# Substitutions in a minibinder against a Treponema NO VEIN domain protein

Target sequence: MKGLMKKIPDECCEYYGNDKILVCQENKRKFVMHNNSGRNLLKIRVDGCLITSGTRCDFAVDDNSTDVYLIELKGKDLRKACIQLKNSYKYFKKNFSYKTIHCRVVLSKISSPAVASCELKEMLKMVKEEKISFKYKNDRLDEILE

Starting binder, 80 residues: NALLDGLSGLIEVVAKDYLGKTVDEAVEAVIEFSELLIPASADPEDLKYLDENGKFTPEMREAAEKKYRPRVEEIFAEAQ

The target is a Protein NO VEIN C-terminal domain-containing protein from Treponema. Its site combines a helix, where L120, L124 and V127 lie among K121, K125 and K128, with a strand carrying F134, Y136 and K137. The binder meets it with helices 1 and 2 and the loop after helix 2. All structures and binding changes here are computed, and none has been checked by experiment.

## Helix 2 and the target's leucines

The first design carries L36I in binder helix 2, where the leucine rests against target K128. The modelled interface improves. Isoleucine keeps that contact and adds target V127, so its branch near the backbone probably fits this surface better. The substitution is kept.

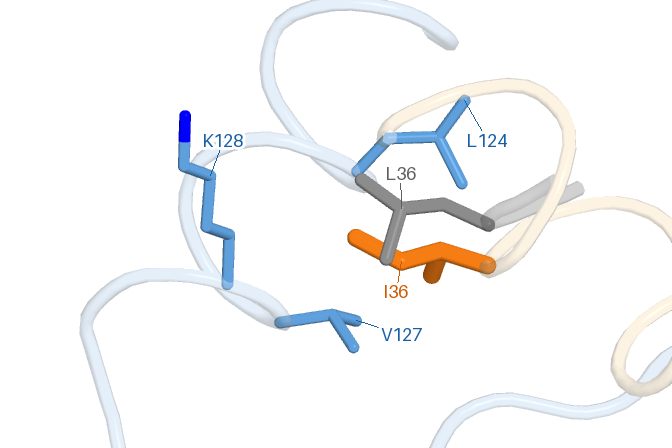
L36I beside target L124, V127 and K128, with the old side chain gray, the new one orange and target residues blue. In every panel, a dashed line is a polar contact in that particular model; some don't hold up in repeat predictions, and the text doesn't count them.

Next comes G6A/L37F/I38V/E62K. Binder L37 lies against target L120, L124 and Y136, G6 grazes V115, and I38 and E62 make no lasting contact. This design is predicted to bind more tightly, and all four substitutions carry forward. F37 also reaches target L78, and the backbones of F37 and A42 gain hydrogen bonds to Y136. The ring may fill the hydrophobic patch more fully, though its share is not isolated.

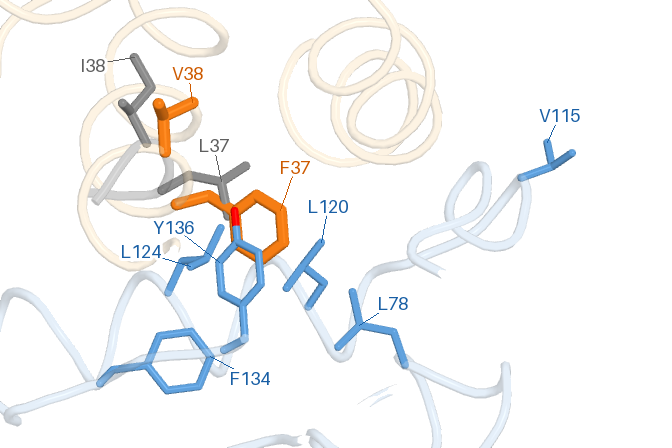
L37F and I38V with target L78, L120, L124 and Y136.

L3F/D5Y/A6F/I36Y introduces four aromatics. In helix 1, L3 is free of the target, while D5 and A6 brush the region around target S112; I36 now contacts L124, V127 and K128. The calculation strongly disfavors the design and cannot place the binder reliably. Crowding is plausible, but no single ring can be blamed.

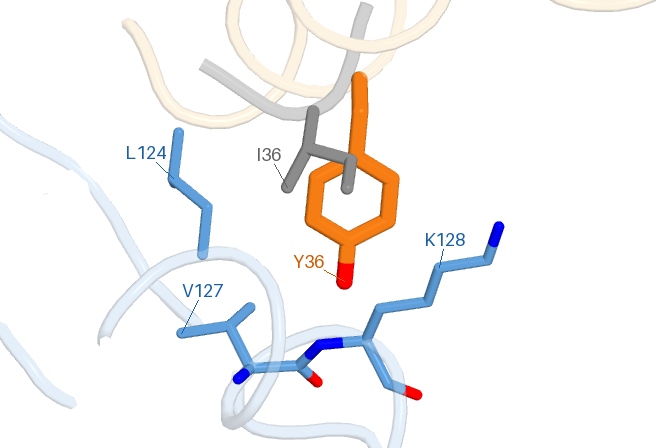
I36Y with target L124, V127 and K128.

## The loop beside the target strand

A42N/K66E alters loop residue A42, which touches target K137 and shares a backbone hydrogen bond with Y136, along with K66, outside the interface in helix 4. The result is a far poorer predicted binder, with no dependable arrangement from which to read contacts.

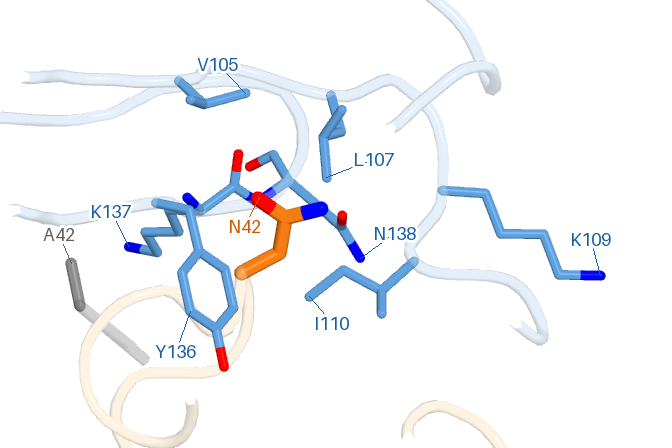
A42N laid onto the earlier design's pose, near target I110, Y136, K137 and N138.

A42N alone changes the same strand-facing alanine while leaving K66 in place. Again the modelled interface deteriorates sharply and the binder's position becomes uncertain. Asparagine is therefore sufficient for the loss, perhaps because closely paired backbones leave little room for a larger, polar side chain.

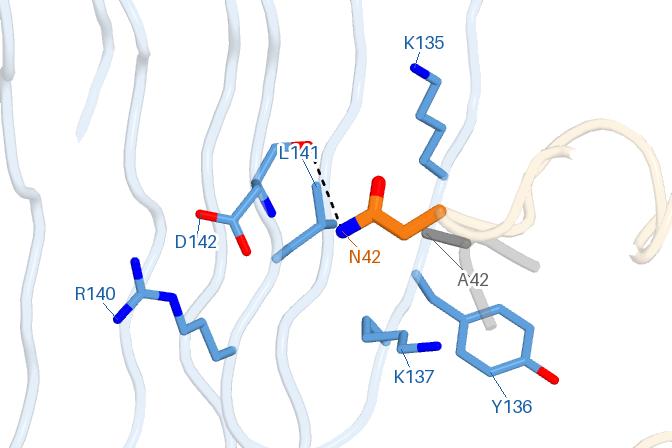
A42N with target K135, Y136, K137 and L141.

F33Y/A42N combines that loop substitution with a hydroxyl on F33, whose ring lies across target K121, L124 and K125. The design is predicted to bind much more weakly, without a settled placement. Since A42N does this by itself, we learn little about the tyrosine.

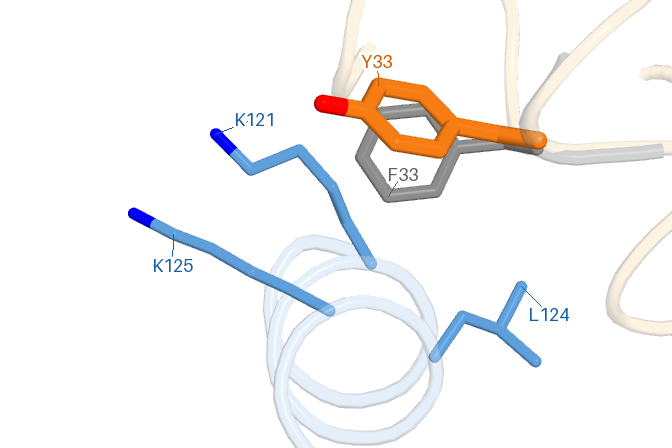
F33Y laid onto the earlier design's pose, with target K121, L124 and K125.

In A6I/L7Y/V14I/S41G, the outgoing A6 skims target S111 and S112, L7 has no regular partner, V14 meets K121, and S41 sits against Y136. Together the substitutions are predicted to destabilize the complex severely, and no trustworthy geometry emerges. Added bulk on helix 1 or a more flexible loop could be responsible.

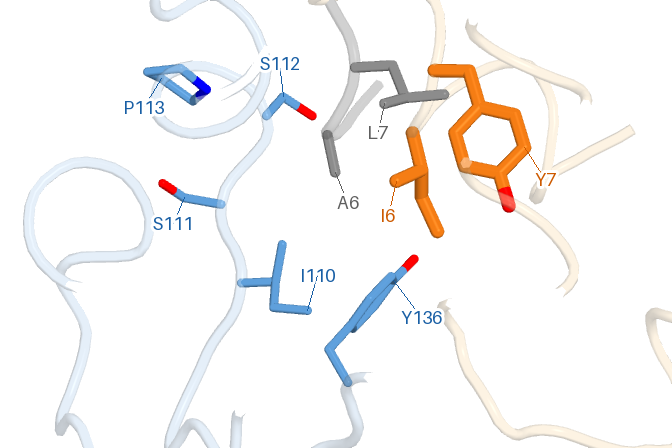
A6I and L7Y near target I110, S111, S112 and P113.

S41W replaces only the serine against target Y136. It is strongly disfavored by the calculation, which leaves the docking unresolved. The indole may be hard to accommodate beside the strand. The best design so far remains the start plus L36I and G6A/L37F/I38V/E62K.

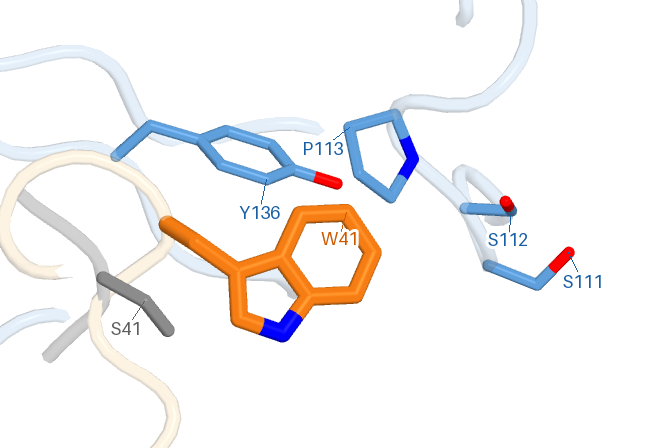
S41W with target S111, S112, P113 and Y136.

## The face formed by helices 1 and 2

F33Y/P39K revisits the ring over target K121, L124 and K125, and replaces a helix 2 proline that makes no persistent contact. This is a better predicted binder and becomes the best design so far. Y33 keeps the same partners, K39 stays off the target, and binder E32 now lies against its salt-bridge partner, target K128. Tyrosine may suit the lysine-lined edge, or losing proline may steady the helix; the pair does not separate these explanations.

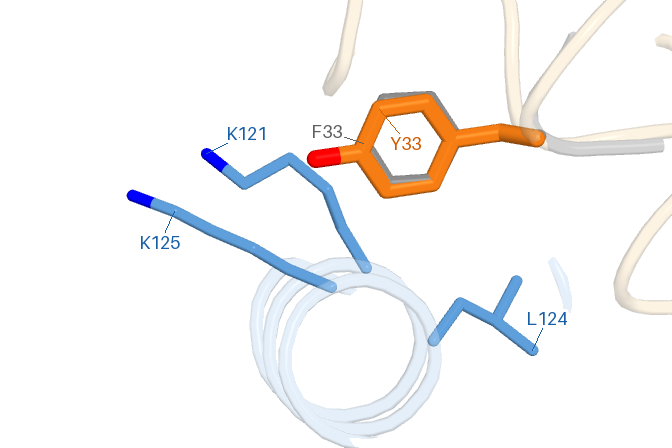
F33Y with target K121, L124 and K125.

F37M/A40E changes the ring against target L78, L120, L124 and Y136, and the alanine against F134 and Y136. The modelled interface deteriorates markedly. M37 misses L78, and binder L10 and I36 lose target L124. E40 retains the backbone hydrogen bond to Y136 and reaches V127, but a carboxylate among such nonpolar neighbors is probably costly.

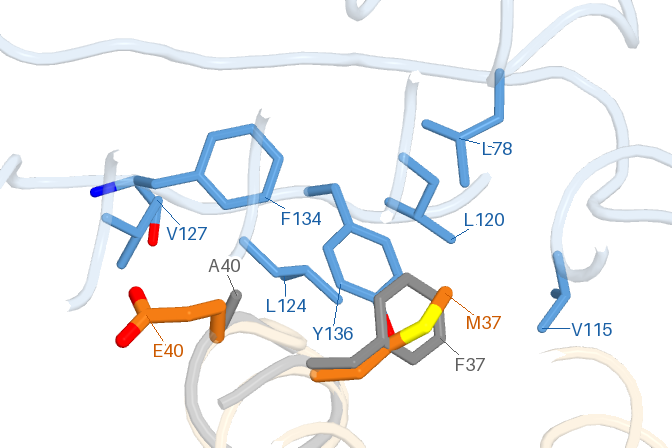
F37M and A40E with target L78, L124, V127, F134 and Y136.

L4E/V14E/S34Y/F37L replaces the same ring, together with V14 beside target K121 and two noncontacting residues, L4 and S34. Binding is predicted to be far weaker. E14 forms a salt bridge with K121, L37 falls short of L78, and E4 and Y34 find no partner. The new charge may add little because binder D17 already pairs with K121, but the contacts do not establish a cause.

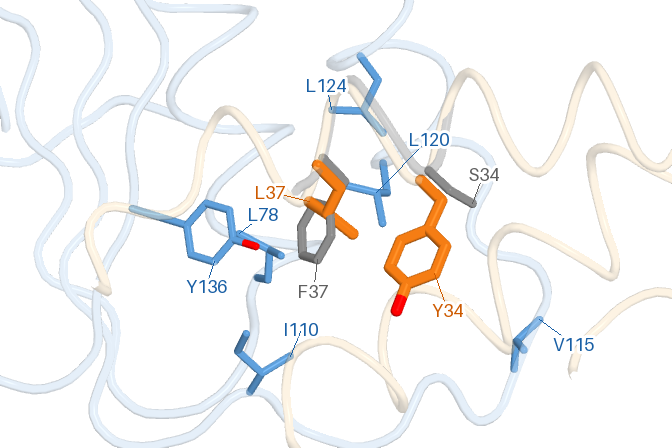
F37L and S34Y with target L78, L120, L124 and Y136.

A6L/F37L again shortens the ring in the hydrophobic patch, while enlarging A6, which only grazes target S112 and V115. The pair is predicted to stabilize the complex and is carried forward. L6 settles against target I110 and V115, while L37 gives up L78 but keeps its other partners. The new hydrophobic contact on helix 1 likely supplies the gain, and phenylalanine is evidently dispensable at 37 in this setting.

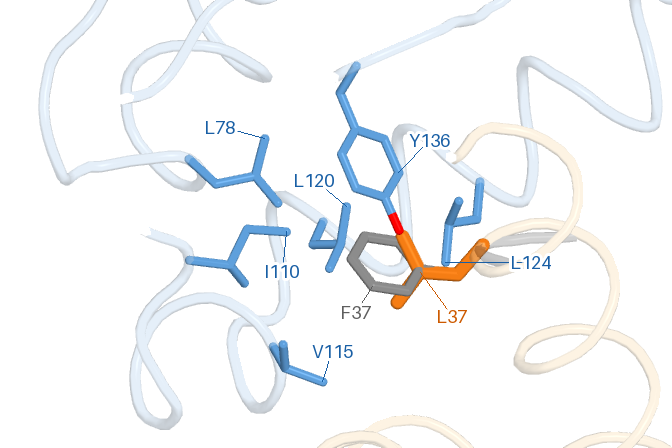
F37L with target L78, I110, V115, L120, L124 and Y136.

## Around target I110 and Y136

L6V/L7F/Y33D/S41Y spans the interface: L6 contacts target I110 and V115, L7 brushes V115, Y33 covers K121, L124 and K125, and S41 meets Y136. The design is a much poorer predicted binder. V6 scarcely reaches V115, F7 has no stable contact, and D33 trades K121 and K125 for a salt bridge with K128. Y41 hydrogen-bonds to K137 and N138, while binder L37 and A42 lose their backbone bonds to Y136. The new polar contacts apparently cannot repay the lost packing and strand pairing.

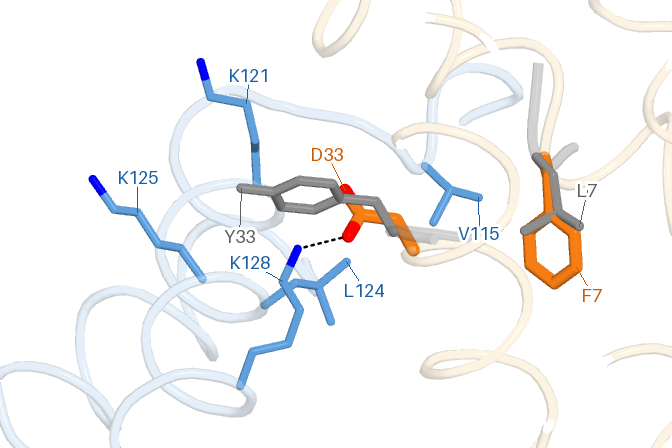
Y33D and L7F with target V115, K121, L124, K125 and K128.

S41I puts a branched side chain in place of the serine beside target Y136. This design is predicted to bind more weakly. I41 touches target I110 and its backbone bonds to K137, but binder L37 loses its hydrogen bond to Y136, and V14 and E32 lose packing against K121 and K128. Such distant losses suggest that the whole binder shifts.

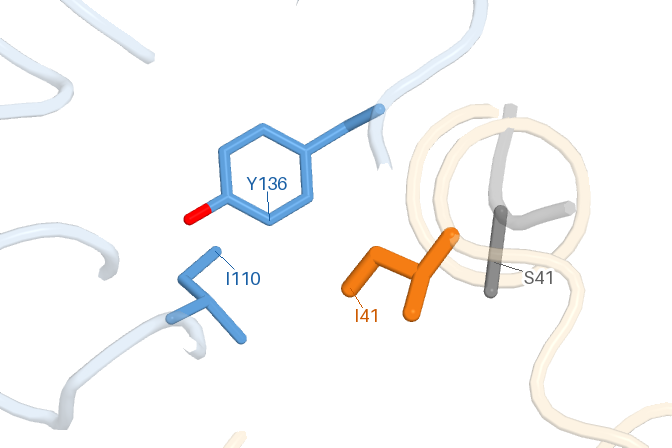
S41I with target I110 and Y136.

S41W returns, replacing that Y136-facing serine in the best design so far, which now includes L6, Y33, L37 and K39. The calculation disfavors it, though less severely than before. W41 contacts target I110 and Y136, yet the same interactions disappear as with isoleucine. Bulk here seems to gain local contact at the expense of overall alignment.

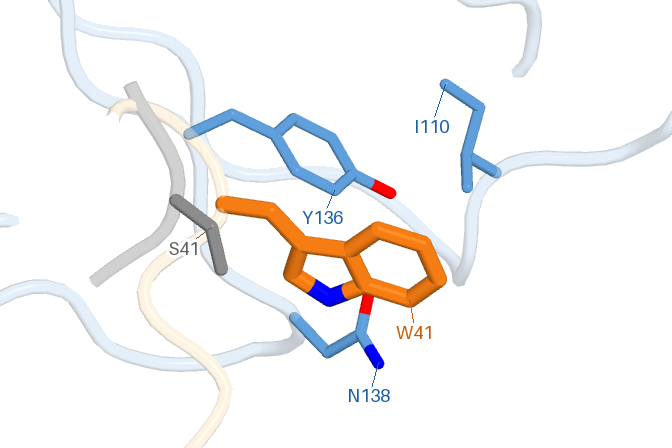
S41W with target I110, Y136 and N138.

L6W/I36W enlarges the leucine against target I110 and V115 and the isoleucine against L124, V127 and K128. The modelled interface deteriorates. W6 exchanges its partners for target P113, W36 loses V127, and binder E32 loses its salt bridge to K128. One or both indoles are probably too large to sit where the aliphatic side chains do.

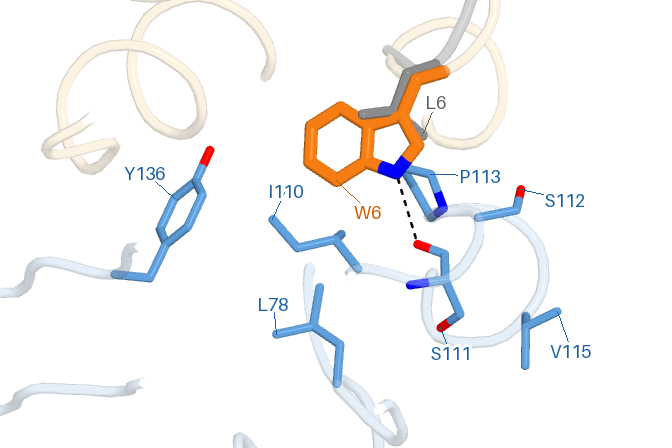
L6W with target I110, S112, P113 and V115.

## The whole interface

The best design overall is the one produced by A6L/F37L. It differs from the start by G6L/F33Y/L36I/I38V/P39K/E62K and is a far better predicted binder, with a confidently modelled interface.

Final sequence: NALLDLLSGLIEVVAKDYLGKTVDEAVEAVIEYSEILVKASADPEDLKYLDENGKFTPEMRKAAEKKYRPRVEEIFAEAQ

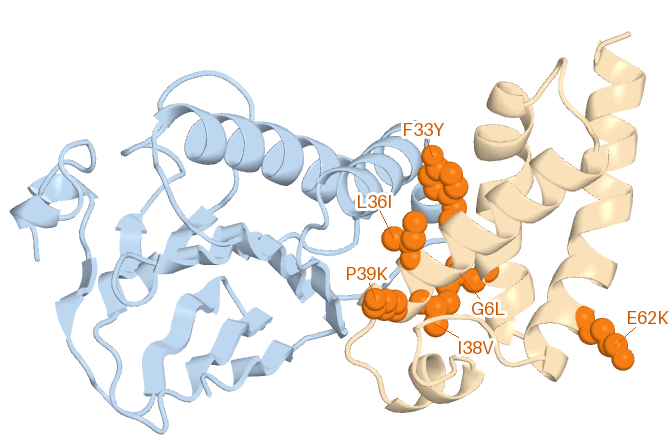
The final complex, with the target pale blue, the binder pale orange and side chains that differ from the start as orange spheres.

The predictions favor medium-sized aliphatic side chains on the target's nonpolar surface: binder L6 against I110 and V115, and I36 against L124 and V127. Position 37 takes leucine or phenylalanine against L120, L124 and Y136. An aromatic at 33 covers target L124 and the neighboring lysine stems, V13 and V14 flank K121, and the acidic D17 and E32 pair with K121 and K128.

At the strand, the calculation prefers small residues, binder A40, S41 and A42, with backbone hydrogen bonds to target Y136 intact. It argues directly against asparagine at 42 and bulky residues at 41. With less certainty, because they appear only in combinations, it also argues against aromatics at 6 and 36 and acidic residues at 14, 33 and 40.